# A minibinder interface on a DUF3168 domain-containing protein

The starting design was a 74-residue helical minibinder that lay across a helix and the neighbouring strands of its target, a DUF3168 domain-containing protein from Burkholderiales. All structures and binding changes here were computed, not measured in the lab.

Target: MSIQNQLFTLLSGGATLAGARIYPLTAPDGVVRPYITYQRIFSNSENVLSGSTNLFNTRMQIDMYALIYFDAISLAAQVDSLMSSWIVQNVSLLSRDFYEDAVKLFRVSVDYSIWH

Starting design: NKERELSLEEMIRLFEEGFKTNPPEAVFAAMRARYKRLRLENLKIVEEWFKKRGSEKEKFFLELVKEEIKARER

The two are predicted to dock like this:
């Protein structure tokens, strides 16, 4: 199972404010708010002196969209709790908050470094 | 993309507006979570902003940012 599919399973099964509204890259038009999108930024393989480890480090961007800022922040806190308790090792790298004028949604964006 | 990043002032104003429609405990929990994702230099800007306001209603917001700054410096 790909790391993207594992992330989808974690987020969709986490009973967050987004429910099962978890989408790769972009959400369908008219999706109920709030919702989450995720996308891979890049992946690197890890090597050691004794050879390849088959360990990858993937930078994943997770975006929490909501009509109300408070909901976007609450959803982000729920996602952080799921990521923190996940058996797959990870750490958050940065977070930025946006307002998307075109769709009139707040977006909380968090990048995670994931080892898998 | 017509995105714009929220300023620290906009973020604070939005948290203050949260009290109109949410229990205080929920707003404080969300603010704690947001502070954990701010860079230290931005936390210090927020701290100074609340120190200058002096409002009793905002004293808890100031205490929360001080708590996070202290946690980073341990």
């Amino acid at each position: 199972m790909s790391i993207q599919n594992q992330l989808f399973t974690l987020l969709s099964g986490g009973a967050t404010l987004a429910g099962a509204r978890i989408y790769p890259l972009t959400a369908p038009d008219g999706v109920v708010r709030p919702y989450i999108t995720y996308q891979r930024i890049f992946s690197n393989s890890e090597n050691v002196l004794s050879g390849s480890t088959n360990l990858f480090n993937t930078r994943m961007q997770i975006d929490m969209y909501a009509l109300i800022y408070f909901d976007a922040i609450s959803l982000a806190a729920q996602v952080d709790s799921l990521m923190s308790s996940w058996i797959v090792q990870n750490v958050s790298l940065l977070s930025r908050d946006f307002y998307e004028d075109a769709v009139k949604l707040f977006r909380v964006s968090v990048d995670y470094s994931i080892w898998h | 993309n017509k995105e714009r990043e929220l300023s620290l002032e906009e973020m604070i104003r939005l948290f203050e507006e949260g009290f109109k429609t949410n229990p205080p405990e929920a707003v404080f929990a969300a603010m704690r979570a947001r502070y954990k994702r701010l860079r230290l230099e931005n936390l210090k800007i927020v701290e100074e902003w609340f120190k200058k306001r002096g409002s009793e209603k905002e004293k808890f917001f100031l205490e929360l940012v001080k708590e996070e700054i202290k946690a980073r410096e341990r």

The binder's N-terminal loop ran along a target strand, with backbone hydrogen bonds from R4 to target Y99 and from L6 to target D97. On binder helix 1, M11, L14 and F15 gathered around target Y69. Helix 2 covered target F70, I73 and A77, and its R34 formed a salt bridge with target D97. Each trial was made on, and compared with, the best design so far, called the baseline.

## The N-terminal loop and the helical face

Trial 1 made K2P, at a loop lysine that only grazed target Y99, E100 and D101. The predicted interface became neither stronger nor weaker, and the mutation was not kept. The proline could not be placed reliably, but the lysine had probably contributed little.

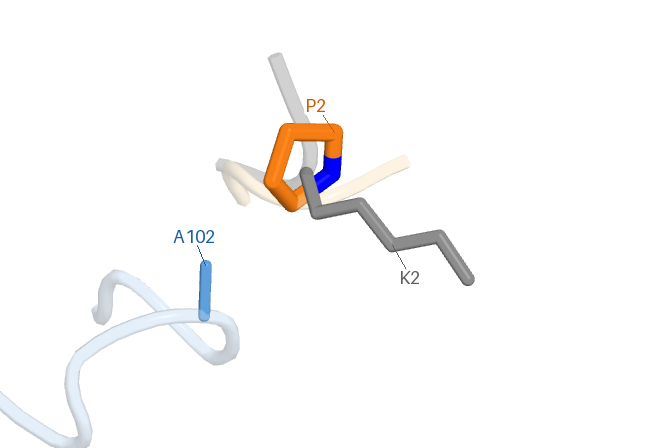
K2P near target A102, with the old side chain in gray, the new one in orange and target residues in blue. In every panel, a dashed line is a polar contact in that particular model; a bond that most other predictions lack is treated as absent in the text.

Trial 2 combined F15L/A26P/V27A/R34D. F15 had rested on target Y69 and I73, V27 on target F70, and R34 on target I73 and D97, while A26 had no consistent partner. The prediction was a loss in affinity, and the baseline stayed. No dependable binding mode emerged. An aspartate facing target D97, a proline in a helix and smaller hydrophobic side chains were all possible causes.

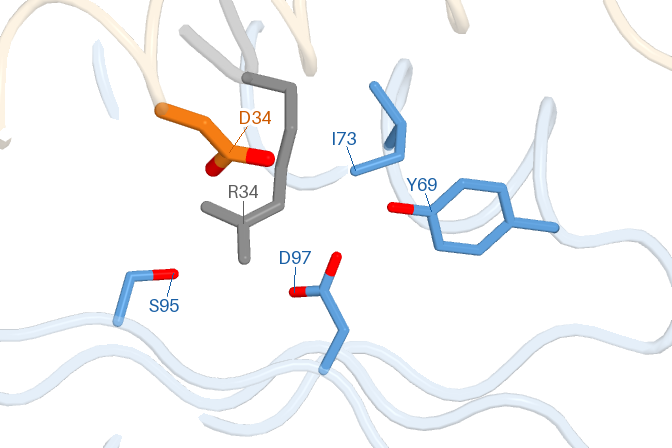
R34D overlaid on the baseline pose, with target Y69, I73, S95 and D97.

Trial 3 made R4N/A26T. R4 had held target Y99 through its backbone, and A26 had made no lasting contact. Predicted affinity went up, and this variant became the baseline. N4 kept the backbone bond and added a hydrogen bond to target E100, while T26 brushed target F70. Binder E3 lost its contacts with target F98 and R107, but also its closeness to the like-charged target E100. The new bond and reduced repulsion may have helped, though neither mutation was tested alone.

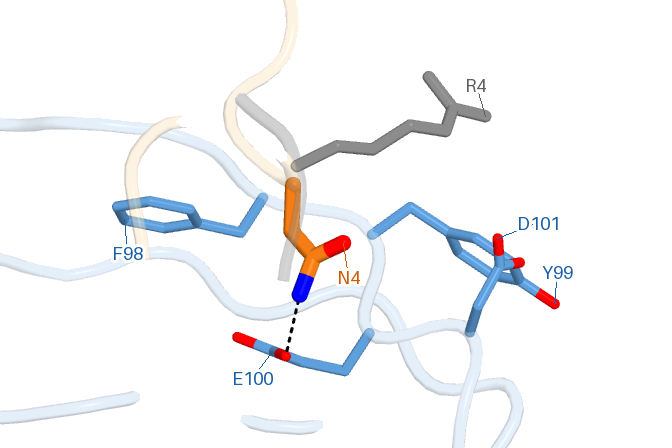
R4N with target F98, Y99, E100 and D101.

Trial 4, N4L, replaced the asparagine bonded to target Y99 and E100. The variant showed greatly reduced predicted binding and was dropped. Its placement was uncertain, but leucine has no side-chain hydrogen bonding, which suggests this site favors a polar residue.

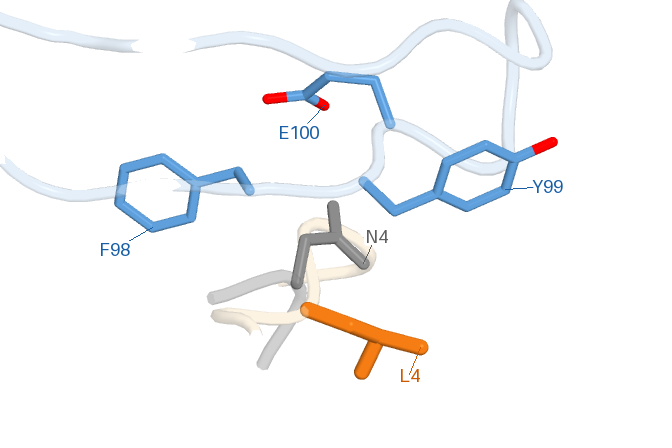
N4L with target F98, Y99 and E100.

Trial 5 combined F15I/R34K/N42D/G54D. F15 had lain against target Y69 and F70, and R34 against target I73 and D97. N42 and G54 had no regular contact. The result was a far worse predicted binder, and it was not kept. With no trustworthy pose, the loss could not be traced to one mutation.

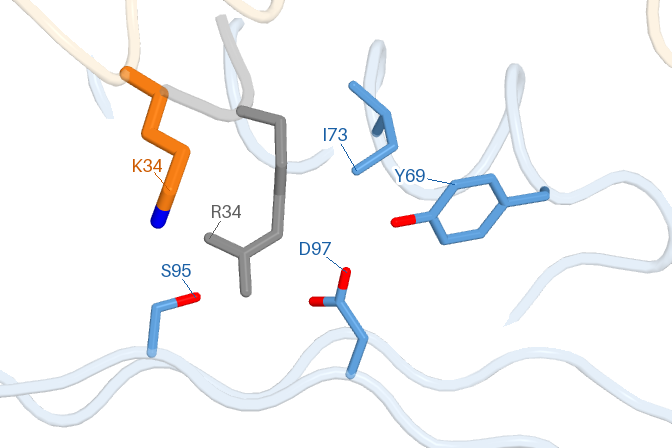
R34K overlaid on the baseline pose, with target Y69, I73, S95 and D97.

Trial 6, E5Q/F15I/T21S/R34K, repeated the mutations at 15 and 34 in different company. E5 had leaned on target R96 and F98, while T21 had no stable contact. The modelled interface became much weaker, and the baseline stood. No clear pose emerged. The shared F15I/R34K pair was one suspect, and removing the charge at position 5 was another.

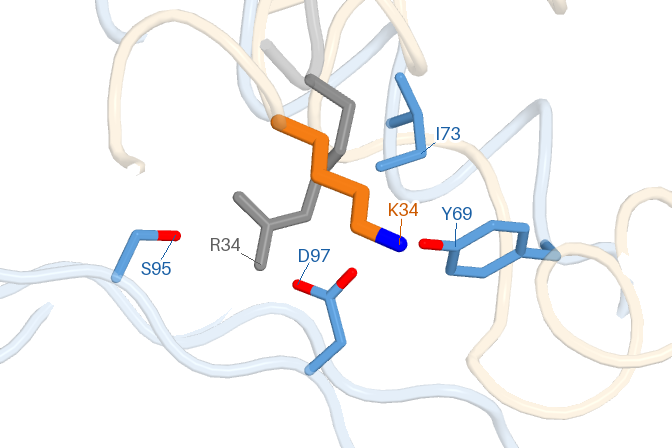
R34K from this variant, superimposed on the baseline beside target Y69, I73, S95 and D97.

## The strand edge and the patch around target Y69

Trial 7 made E5R/N22K, changing the glutamate beside target R96 and F98 and the asparagine on target F70. The computed outcome was a large loss in affinity, so neither was kept. The geometry was unresolved, but an arginine at position 5 could have repelled target R96.

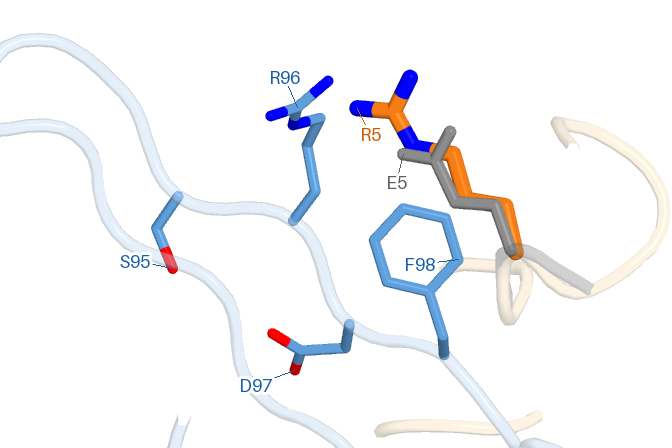
E5R with target S95, R96, D97 and F98.

Trial 8, E5A/F15A, shortened the side chains lying on target R96 and F98 and on target Y69 and F70, respectively. Predicted affinity went down sharply, and the variant was discarded. It had no reliable pose, though lost packing at either patch was a plausible reason.

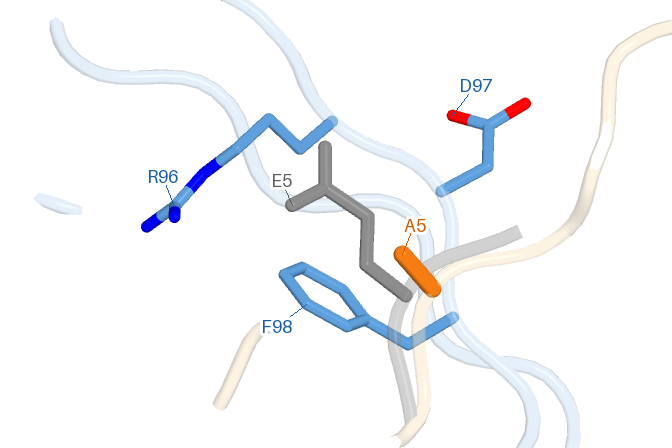
E5A with target R96, D97 and F98.

Trial 9 made N1R, at a terminal residue in light contact with target F98 and R107. The variant showed essentially unchanged predicted binding and was not adopted. R1 only skimmed target R96 and F98, so the position was probably too peripheral to matter.

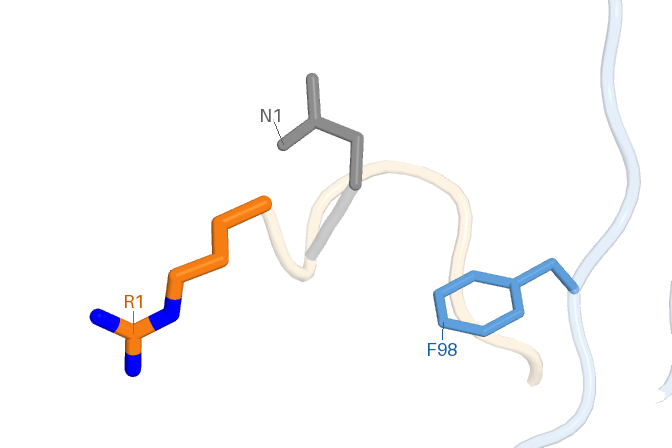
N1R with target F98.

Trial 10 made E5N/L14Y. E5 had sat on target R96 and F98, and L14 on target Y69 and F106. The prediction was a much worse binder, leaving the baseline in place. The pose was uncertain. Tyrosine may have crowded the target's aromatic rings, or the missing acid at position 5 may have mattered.

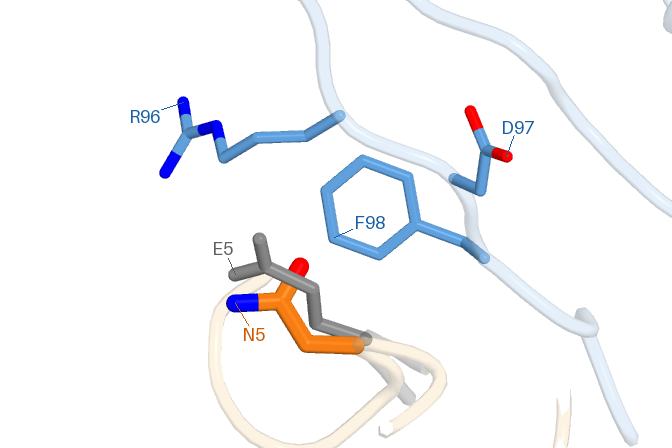
E5N with target R96, D97 and F98.

Trial 11 combined L6Q/L14E/F15W/R37H. L6 had nestled among target Y69, D97, F98 and F106. L14 and F15 had also touched target Y69, along with F106 and F70 respectively, and R37 had bonded to target S95. The predicted interface became far weaker, and the set was dropped. No pose was dependable, but putting polar groups in place of two leucines on an aromatic patch probably contributed.

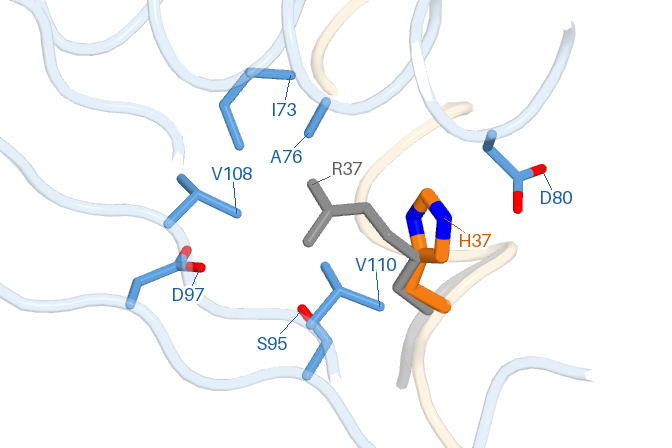
R37H overlaid on the baseline pose, with target I73, A76, D80, S95, D97, V108 and V110.

Trial 12, N1A/L6K, changed the terminus that grazed target F98 and R107 and the leucine among target Y69, D97, F98 and F106. A large loss in affinity was predicted, and the baseline stayed. The variant could not be placed with confidence. Since position 1 had tolerated arginine, a charge in the leucine's hydrophobic site seemed the likelier cause.

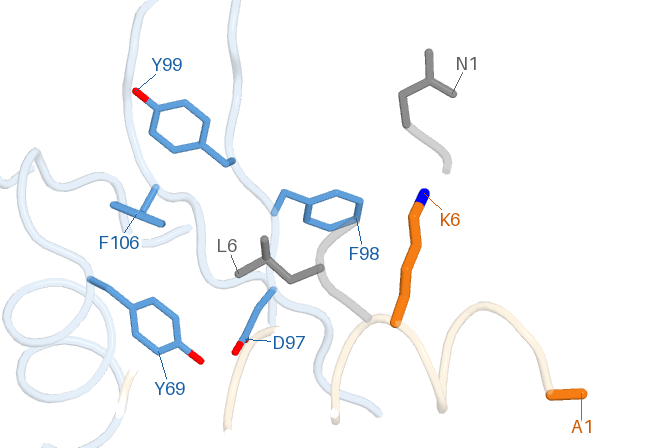
L6K and N1A overlaid on the baseline pose, with target Y69, D97, F98, Y99 and F106.

## Both binder helices against the target helix

Trial 13 made A33W, at a helix 2 alanine that scarcely reached target I73 and A77. Predicted affinity went up greatly, and the variant became the baseline. W33 packed against I73, A76 and A77 on the target helix and V108 and V110 on a target strand, and binder R34 gained a hydrogen bond to target S95. The indole apparently filled a hydrophobic groove that alanine had left empty.

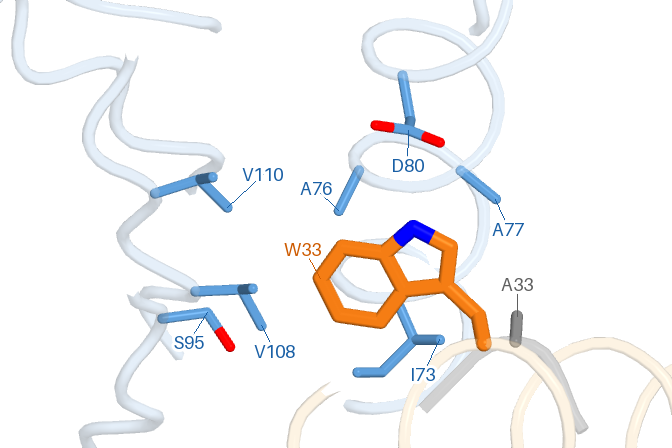
A33W with target I73, A76, A77, D80, S95, V108 and V110.

Trial 14 tested F15L alone, replacing the ring on target Y69 and F70. The variant showed far weaker predicted binding and was not kept. There was no firm pose to explain this, though leucine's shape may have fitted the two target rings poorly.

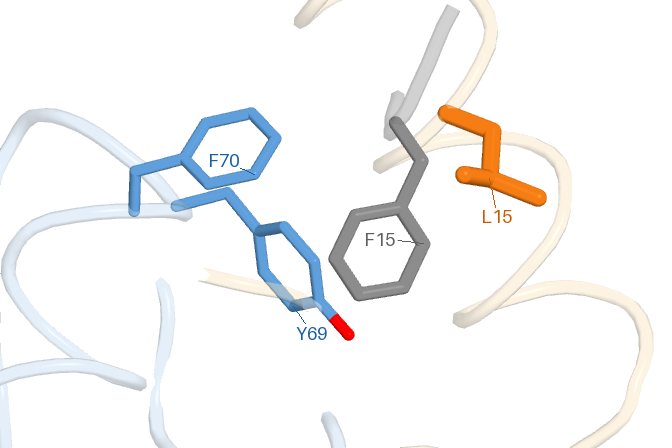
F15L overlaid on the baseline pose, with target Y69 and F70.

Trial 15, R34M, replaced the arginine that hydrogen-bonded to target S95 and paired with target D97. The result was a better predicted binder and a new baseline. M34 settled against target Y69 and I73. Binder M11, F15 and T26 gained packing on target Y69, I73 and F70 respectively, while A30 lost contact with target I73 and R37 lost a salt bridge to target D80. Nonpolar packing here seemed to be worth more than the arginine's polar bonds.

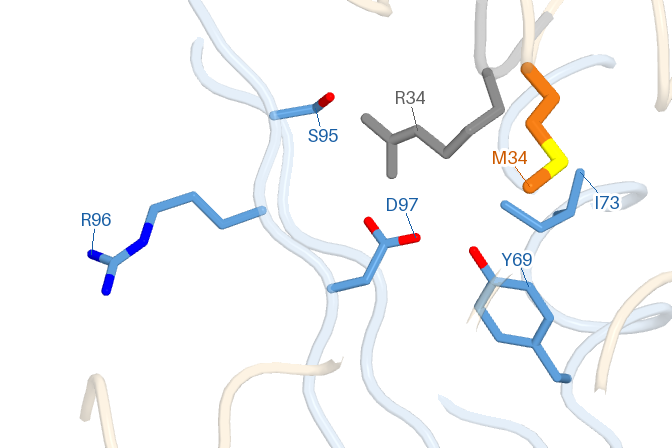
R34M with target Y69, I73, S95, R96 and D97.

Trial 16 made M11Q, at a methionine resting on target Y69 and D97. The modelled interface became neither stronger nor weaker, so the baseline stayed. Q11 touched the same residues, suggesting that length mattered more than polarity here.

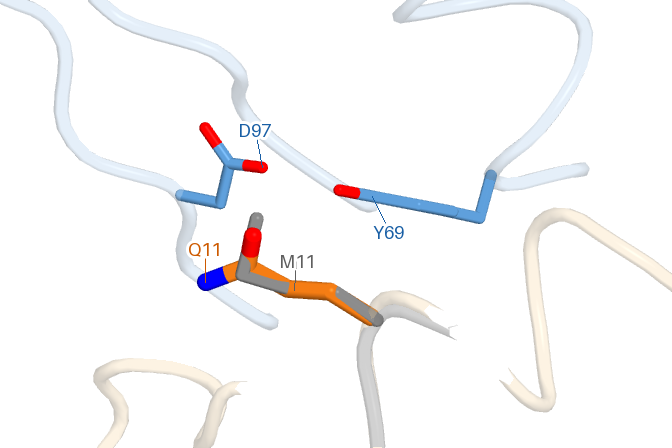
M11Q with target Y69 and D97.

Trial 17 combined K2N/M11Q/F15I/F19I. K2 had brushed target R96, M11 had met target Y69 and D97, and F15 had covered target Y69, F70 and I73. F19 had no persistent contact. The prediction was a gain in affinity, and all four were kept. N2, Q11 and I15 retained their predecessors' partners, and I19 just reached target F70, so the contacts did not explain the gain. F15I had also appeared in two losing variants, where the accompanying mutations or the earlier baseline may have made the difference.

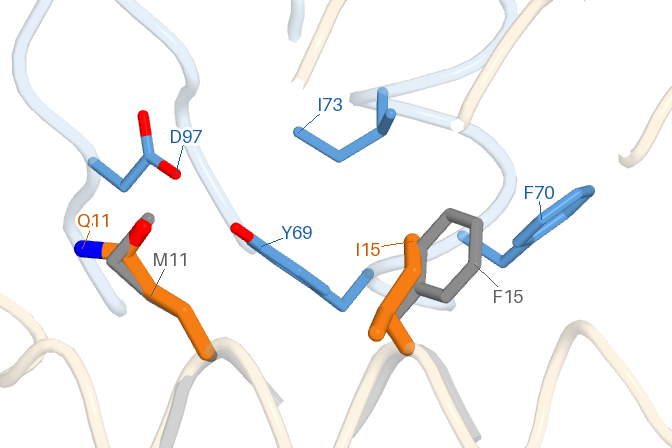
F15I and M11Q with target Y69, F70, I73 and D97.

## The whole interface

The best design came from trial 17 and carried K2N/R4N/M11Q/F15I/F19I/A26T/A33W/R34M. It was predicted to bind far better than the starting design, with a confidently modelled interface.

Final design: NNENELSLEEQIRLIEEGIKTNPPETVFAAMRWMYKRLRLENLKIVEEWFKKRGSEKEKFFLELVKEEIKARER

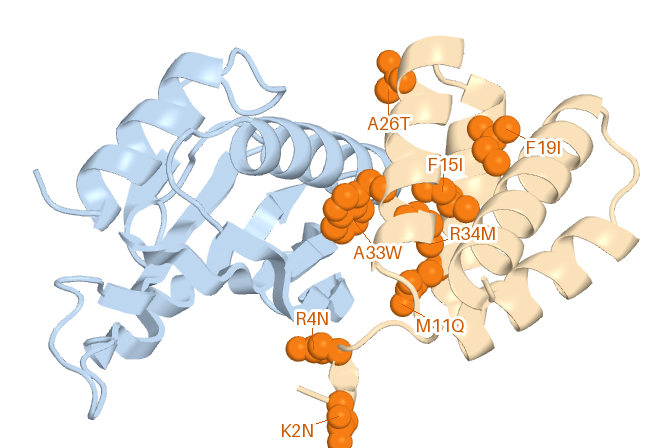
The final complex, with the target in pale blue, the binder in pale orange and side chains that differ from the start as orange spheres.

The predictions favored a large aromatic side chain at binder position 33, between the target helix and target V108 and V110. At position 34, methionine did better than arginine, although it was not among the final design's main contacts. There, binder R37 supplied the salt bridge to target D97 and hydrogen bonds to target Y69 and S95.

Around target Y69, F70 and F106, the favored designs kept leucines at binder positions 6 and 14, with N22, T26, V27 and A30 covering target F70. Position 15 took phenylalanine or, in the final combination, isoleucine, but leucine fared badly. Along the target strand, the predictions favored backbone pairing through binder positions 4 and 6, asparagine at 4 near target E100, and glutamate at 5, which formed a salt bridge with target R96 in the final design. Binder positions 1, 2 and 11 tolerated change.

The clearest mutations to avoid were N4L and F15L. The predictions also disfavored replacing binder E5, putting polar or charged groups at 6 or 14, and using aspartate or lysine at 34, though these were only tried in combinations.